# Editing a nanobody against Rpo5

Rpo5 is a subunit of the DNA-directed RNA polymerase of archaea. The site considered here joins a helix-and-loop stretch to a neighboring set of strands, and the binder is a nanobody of 114 residues.

Target sequence: MTRLDISRHVLVSTHILLTKEEAEKVMKELGVTPDDLPKITTRDPMVKYLKAKRGDLIKLVRNSPTAGQSVSYRVVV

Starting nanobody: QVQLVETGGGLVQPGGSLRLSCTASGFDGDIEFMTWYRQAPGKQRELVAVIIVGNDKTNYTDSVRGRFTISRDNTKNMVYLQMNSLKPEDTAVYYCNVNGHTSWGQGTQVTVSS

A model of the two together, with the target as the first chain:
């Protein structure tokens, strides 16, 4: 993320490390297994920052006034 | 803004069929999975079906397995729910969703008379 990106957008993606209980609830509500979800590696700077470990679920929220809002999930691998 | 528009609901007799459609617009990023939920009066919204976009793997709640089929259009951002052998307990407002997004459309009413 750069300073220019911030000046053109309200927010860049927010990464939220879910607890085991939160992750199980989300996956049940979405009807997915960890294998169904996109992956993010332990090498990713945000995974390191969050101190997330293999198997953890990260929720990504992005808000853009022009492009709209998005939500996605990543499984740490 | 994300907009989810559900269509295709209606009044049908038990044993009948309906095909629901959903369009998603204003979504930023790739759609990775698409879902149908339903909410009957006085109940919480419940999962009905999911399709994983990358490999078209599907999953269903037990009460609809074998009767409902989720699918998507190659043109992206469209998802369908083919509902066969409808029962009175399928009566609900049906909602689509993409990527577990927190915004919801108006839904489409399905009423199975009897």

Every structure and binding outcome here is a computational prediction, with no laboratory measurement behind it. Residues are numbered sequentially along each chain, so the nanobody follows no standard antibody scheme. Each variant makes one edit to the best design so far and is compared with it.

## The target's Ala67 loop and Leu30 region

The first variant puts asparagine in place of Gly26, a CDR1 residue that only grazes the target's Ala67 and Gly68. Predicted binding is on par with that of the starting design, which stays. Asn26 merely brushes the target's Ala67, so the added side chain seems to find little to do.

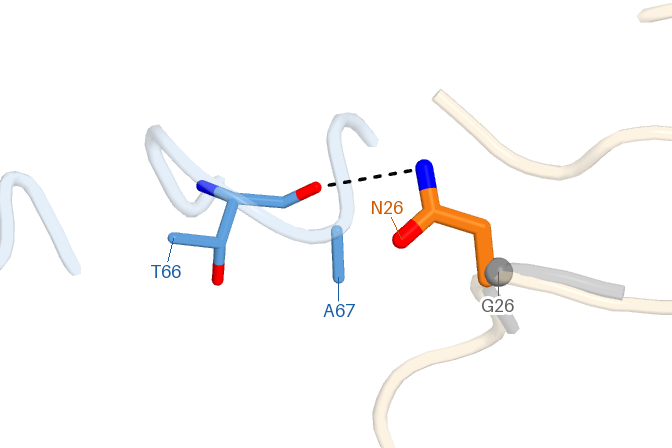
Asparagine in place of Gly26 near the target's Thr66 and Ala67, with the old side chain gray, the new one orange and target residues blue. Dashes in these pictures mark polar contacts in a single prediction; a bond that most other predictions lack is treated as absent in the text.

Next comes threonine in place of Val50, which sits in CDR2 against the target's Gly31. The model returns improved binding, and this becomes the best design so far. Thr50 keeps that contact and adds a hydrogen bond to the backbone of the target's Leu30. Threonine is shaped much like valine, so it probably gains a polar partner without disturbing the fit.

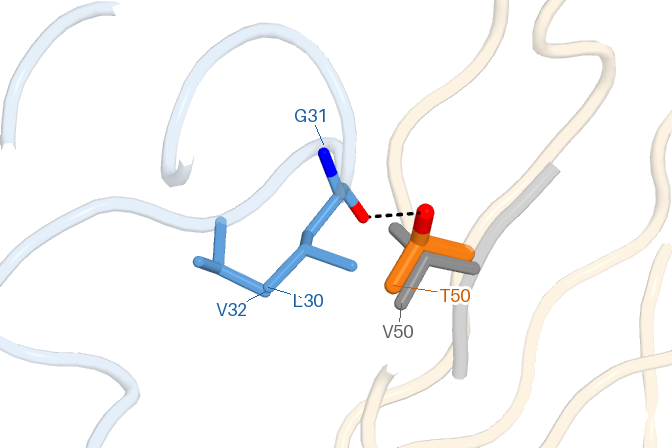
Threonine in place of Val50, with the target's Leu30, Gly31 and Val32.

In CDR3, tyrosine goes in place of Asn99, which lies lightly against the target's Val71 and Tyr73. This is likely a setback. Tyr99 reaches the target's Val26, Glu29, Leu30 and Tyr73 and hydrogen-bonds to Glu29, but the pose shifts. The binder's Glu32, Tyr37 and Leu47 all lose contacts, suggesting that making room for the ring costs more than it earns.

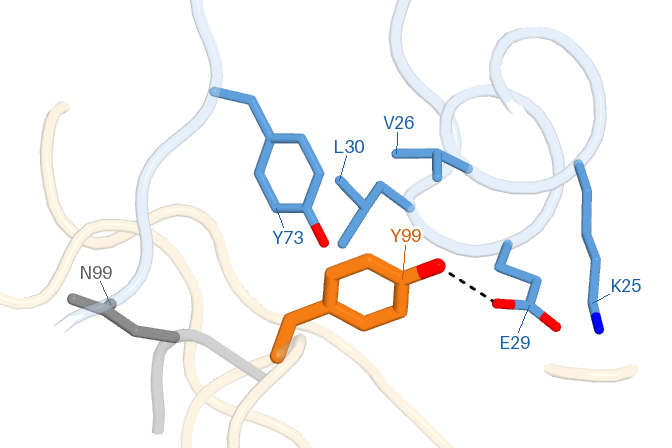
Tyrosine in place of Asn99 near the target's Val26, Glu29, Leu30 and Tyr73, with the old binder laid onto the new pose.

Another variant has aspartate in place of Thr50, the residue bonded to the target's Leu30 backbone and resting on its Gly31. Predicted binding is far worse than that of the best design so far. No reliable pose emerges, so there are no contacts to read. Plausibly, a negative charge is poorly tolerated so close to the target's backbone carbonyls.

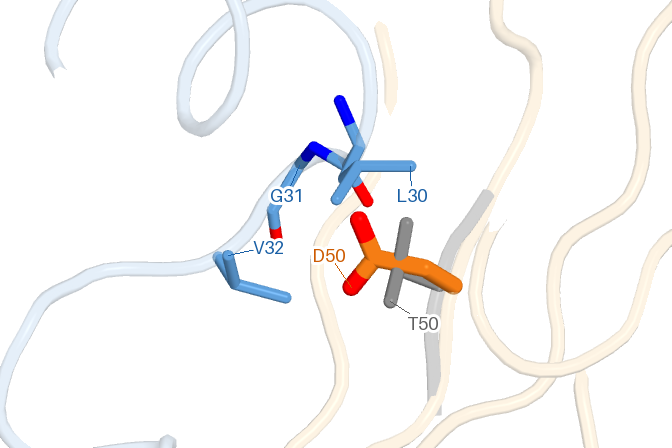
Aspartate in place of Thr50 near the target's Leu30, Gly31 and Val32, with the variant laid onto the earlier design's pose.

## The target's Asp36 and the hydrophobic patch beside it

Lys57 in CDR2 lies against the target's Asp36 and forms a salt bridge with it. With histidine in place of Lys57, the model indicates impaired binding. His57 offers a hydrogen bond instead, and elsewhere the binder's Thr102 loses its bond to the target's Gln69. A shorter, mostly neutral side chain is probably a poor substitute for lysine's charge.

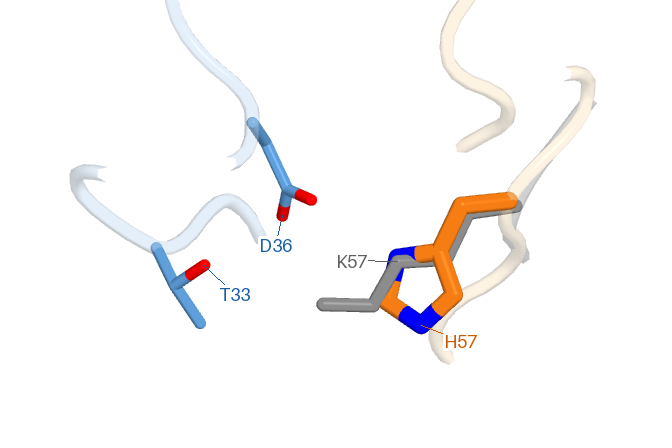
Histidine in place of Lys57, with the target's Thr33 and Asp36.

Phe33 in CDR1 rests on the target's hydrophobic Leu30, Val32 and Leu37. Tyrosine in place of Phe33 is likely a step backward. Its hydroxyl can bond to the target's Val71 backbone, but the pose moves, and the ring now lies on the target's Leu30 and Tyr73, away from Val32 and Leu37. Satisfying the hydroxyl may pull the ring out of its best seat.

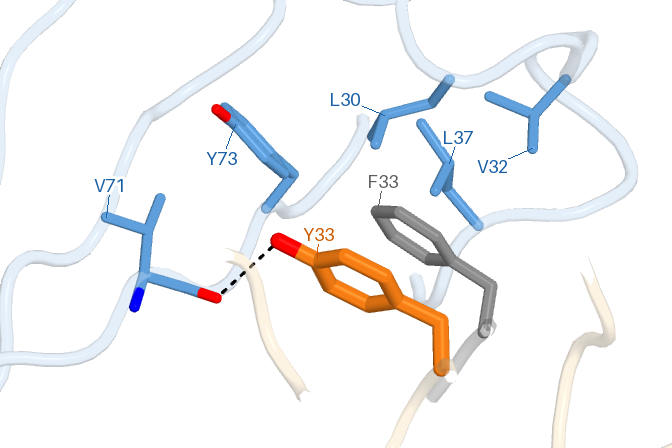
Tyrosine in place of Phe33, with the target's Leu30, Val32, Leu37, Val71 and Tyr73.

Back in CDR2, lysine goes in place of Ile52, which leans on the target's Asp36. Binding is predicted to be weaker than for the best design so far. Lys52 touches the same aspartate without forming a salt bridge, and the binder's Leu47 loses the target's Leu30. Proximity to an acid apparently is not enough to pay for a new charge.

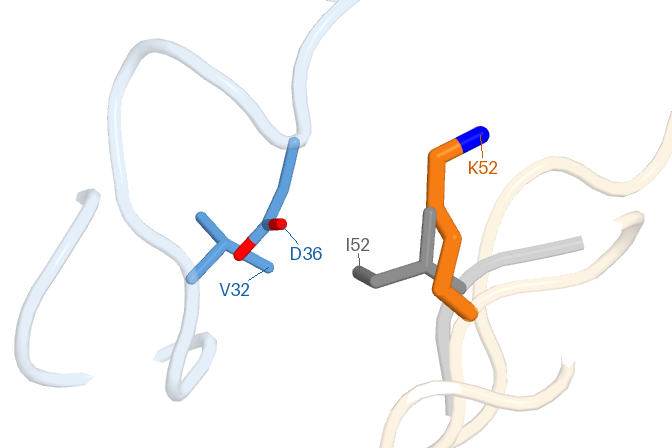
Lysine in place of Ile52, with the target's Val32 and Asp36.

Next is tryptophan in place of Phe33, the ring covering the target's Leu30, Val32 and Leu37. The calculation points to poorer binding. Trp33 meets the target's Leu30, Ser72 and Tyr73 but, like tyrosine, gives up Val32 and Leu37. Both substitutions also cost the binder's Tyr37 its bond to the target's Glu29 backbone, suggesting that phenylalanine already fills the available space.

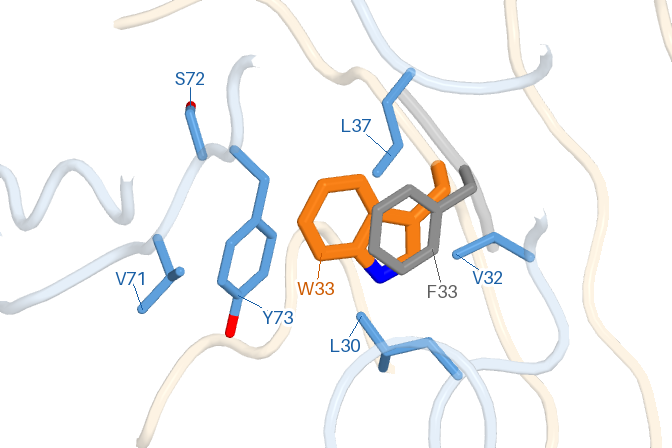
Tryptophan in place of Phe33, with the target's Leu30, Val32, Leu37, Ser72 and Tyr73.

Asn59 in CDR2 only skims the target's Gly31. Arginine in place of Asn59 is likely a wash, and the edit is not kept. Arg59 forms a salt bridge with the target's Asp36, while the binder's Lys57 no longer nestles against that residue. The two positive side chains may be competing for one partner.

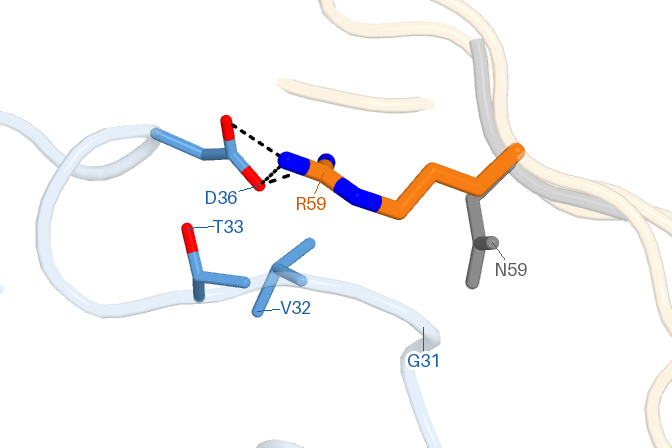
Arginine in place of Asn59, with the target's Gly31, Thr33 and Asp36.

## Along the target's strands

In CDR3, valine goes in place of His101, which contacts the target's Gln69 and Ser70 and hydrogen-bonds to the Gln69 backbone. Predicted binding is better than that of the best design so far, so Val101 joins Thr50. The valine only brushes the target's Gln69 and Val71, while the binder's Asn59 gains a bond to the target's Gly31 backbone. The local contacts do not explain the gain, though a smaller residue may let the binder settle more comfortably.

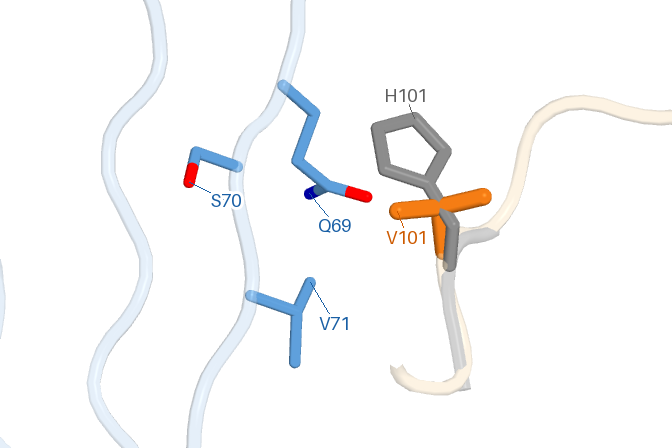
Valine in place of His101, with the target's Gln69, Ser70 and Val71.

Glu32 in CDR1 touches the target's Pro38 and forms a salt bridge with its Arg74. For aspartate in place of Glu32, the model gives improved binding, and the edit is carried forward. Asp32 stays on the proline but loses the salt bridge. Meanwhile, the binder's Gly26 pairs backbone to backbone with the target's Gln69, and the binder's Val2 and Phe27 gain contacts with that strand. The shorter side chain may free CDR1 to lie closer.

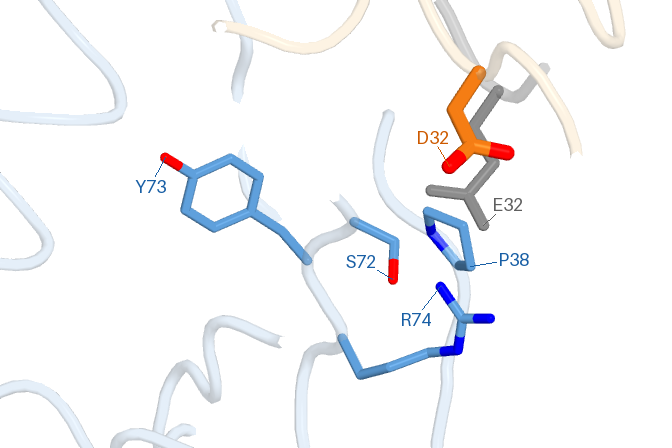
Aspartate in place of Glu32, with the target's Pro38, Ser72, Tyr73 and Arg74.

Asp28 in CDR1 has a salt bridge to the target's Arg62, lies on its Ala67, Gly68 and Ser70, and bonds through the backbone to its Gln69 and Ser70. Isoleucine in place of Asp28 likely makes little difference, and aspartate stays. Ile28 loses the salt bridge but keeps the backbone bonds and the close fit, so the charge appears dispensable.

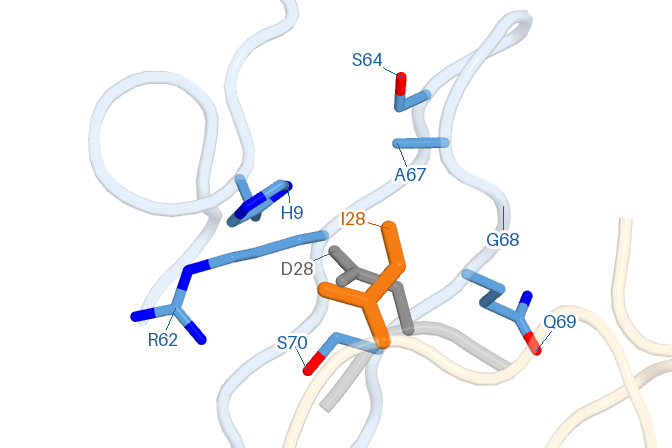
Isoleucine in place of Asp28, with the target's Arg62 and Ala67 through Ser70.

## CDR2 and CDR1 on either side of the site

The next variant has methionine in place of Thr50, whose partners are the target's Leu30 backbone and Gly31. Computed binding falls far below that of the best design so far. Met50 trades both for the target's Val32, which the binder's Phe33 no longer reaches, and the binder's Gly26 loses its backbone pairing. Together with the aspartate result, this suggests a tight spot suited to a small, uncharged residue.

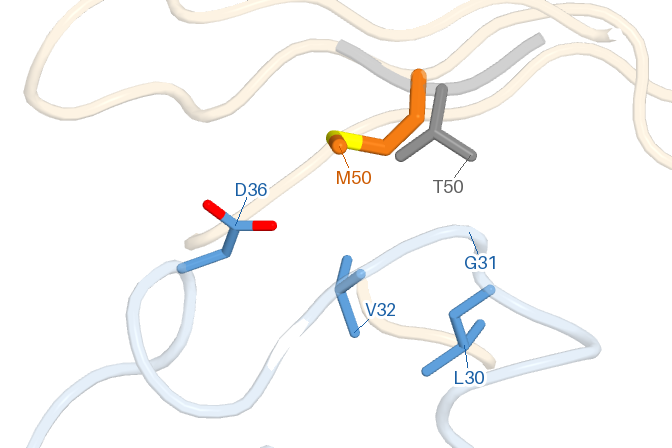
Methionine in place of Thr50, with the target's Leu30, Gly31, Val32 and Asp36.

Proline in place of Asp28 changes the residue that pairs with the target's Arg62 and bonds to its Gln69 and Ser70. The model shows essentially unaltered binding, and the edit is set aside. Pro28, which has no backbone NH, loses those bonds but still rests on the target's Ala67, Gln69 and Ser70. New backbone bonds from the binder's Gln1 and Thr102 may compensate.

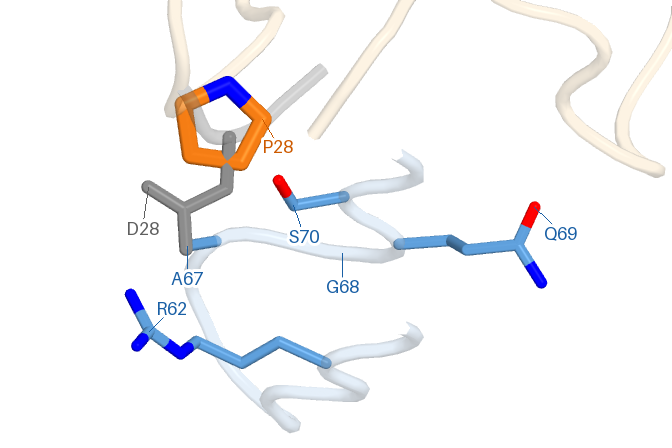
Proline in place of Asp28, with the target's Arg62 and Ala67 through Ser70.

Asn59 now hydrogen-bonds to the target's Gly31 backbone. Histidine in place of Asn59 is likely an even trade, so asparagine remains. His59 lies on that glycine and bonds to the target's Asp36, while the binder's Lys57 loses its snug contact there. As with arginine, reaching the aspartate seems only to redistribute contacts.

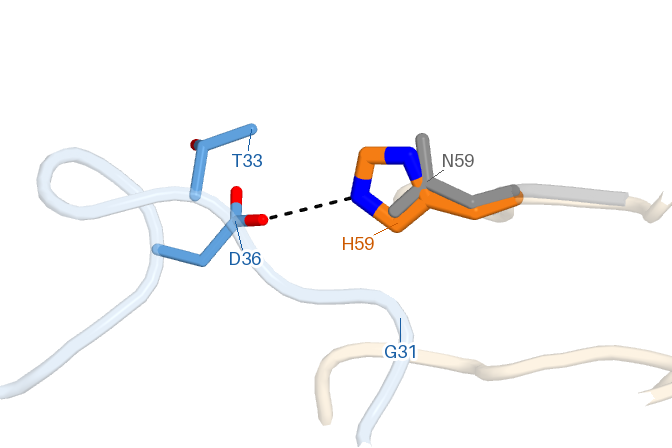
Histidine in place of Asn59, with the target's Gly31, Thr33 and Asp36.

Serine in place of Asp28 shortens the side chain that bridges to the target's Arg62 and lies along its Ala67 to Ser70 stretch. Predicted binding is level with that of the best design so far, which stands. Ser28 hardly meets the target's Ala67 and Ser70, though the binder's Thr102 regains its bond to the target's Gln69. With isoleucine and proline also tolerated, this edge seems able to rearrange at little cost.

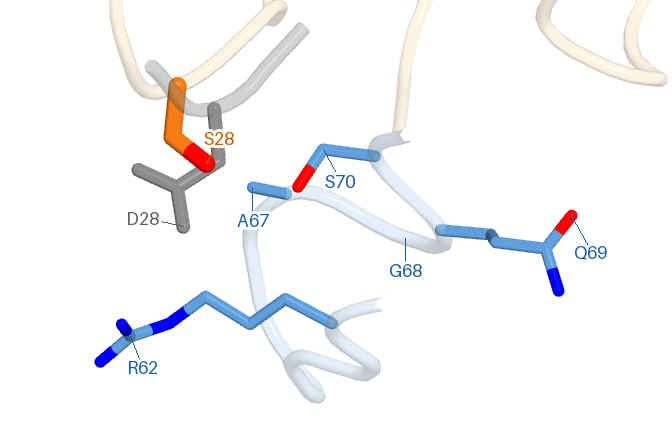
Serine in place of Asp28, with the target's Arg62 and Ala67 through Ser70.

## What Rpo5 wants from a binder

The best design overall carries threonine in place of Val50, valine in place of His101 and aspartate in place of Glu32. It is predicted to bind far better than the starting nanobody, with a well-defined modelled interface.

Final nanobody: QVQLVETGGGLVQPGGSLRLSCTASGFDGDIDFMTWYRQAPGKQRELVATIIVGNDKTNYTDSVRGRFTISRDNTKNMVYLQMNSLKPEDTAVYYCNVNGVTSWGQGTQVTVSS

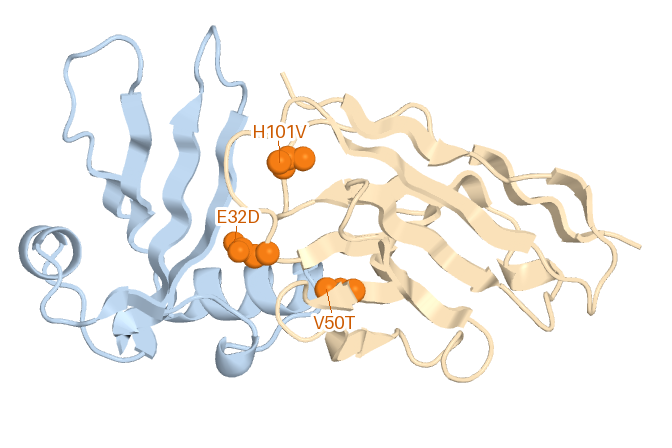
The whole final complex, with the target pale blue, the binder pale orange and the side chains that differ from the start as orange spheres.

The predictions favor a close fit around the target's Leu30 to Leu37. On the binder, that means phenylalanine at 33 and a small, neutral hydrogen-bond donor at 50, supported by the framework's Tyr37 and Leu47. Against the target's Asp36, they favor keeping the binder's charged Lys57 and nonpolar Ile52.

Along the target's Gln69 to Arg74 strand, they favor compact binder residues: aspartate at 32, asparagine at 99 and valine at 101. Binder positions 26, 28 and 59 tolerate the substitutions tried.

The changes to avoid in the binder are larger rings at 33, tyrosine at 99, histidine at 57, lysine at 52 and, above all, a long or acidic side chain at 50. In these models, an extra salt bridge or hydrogen bond is no guarantee of a gain, and seems to help most when the surrounding fit survives.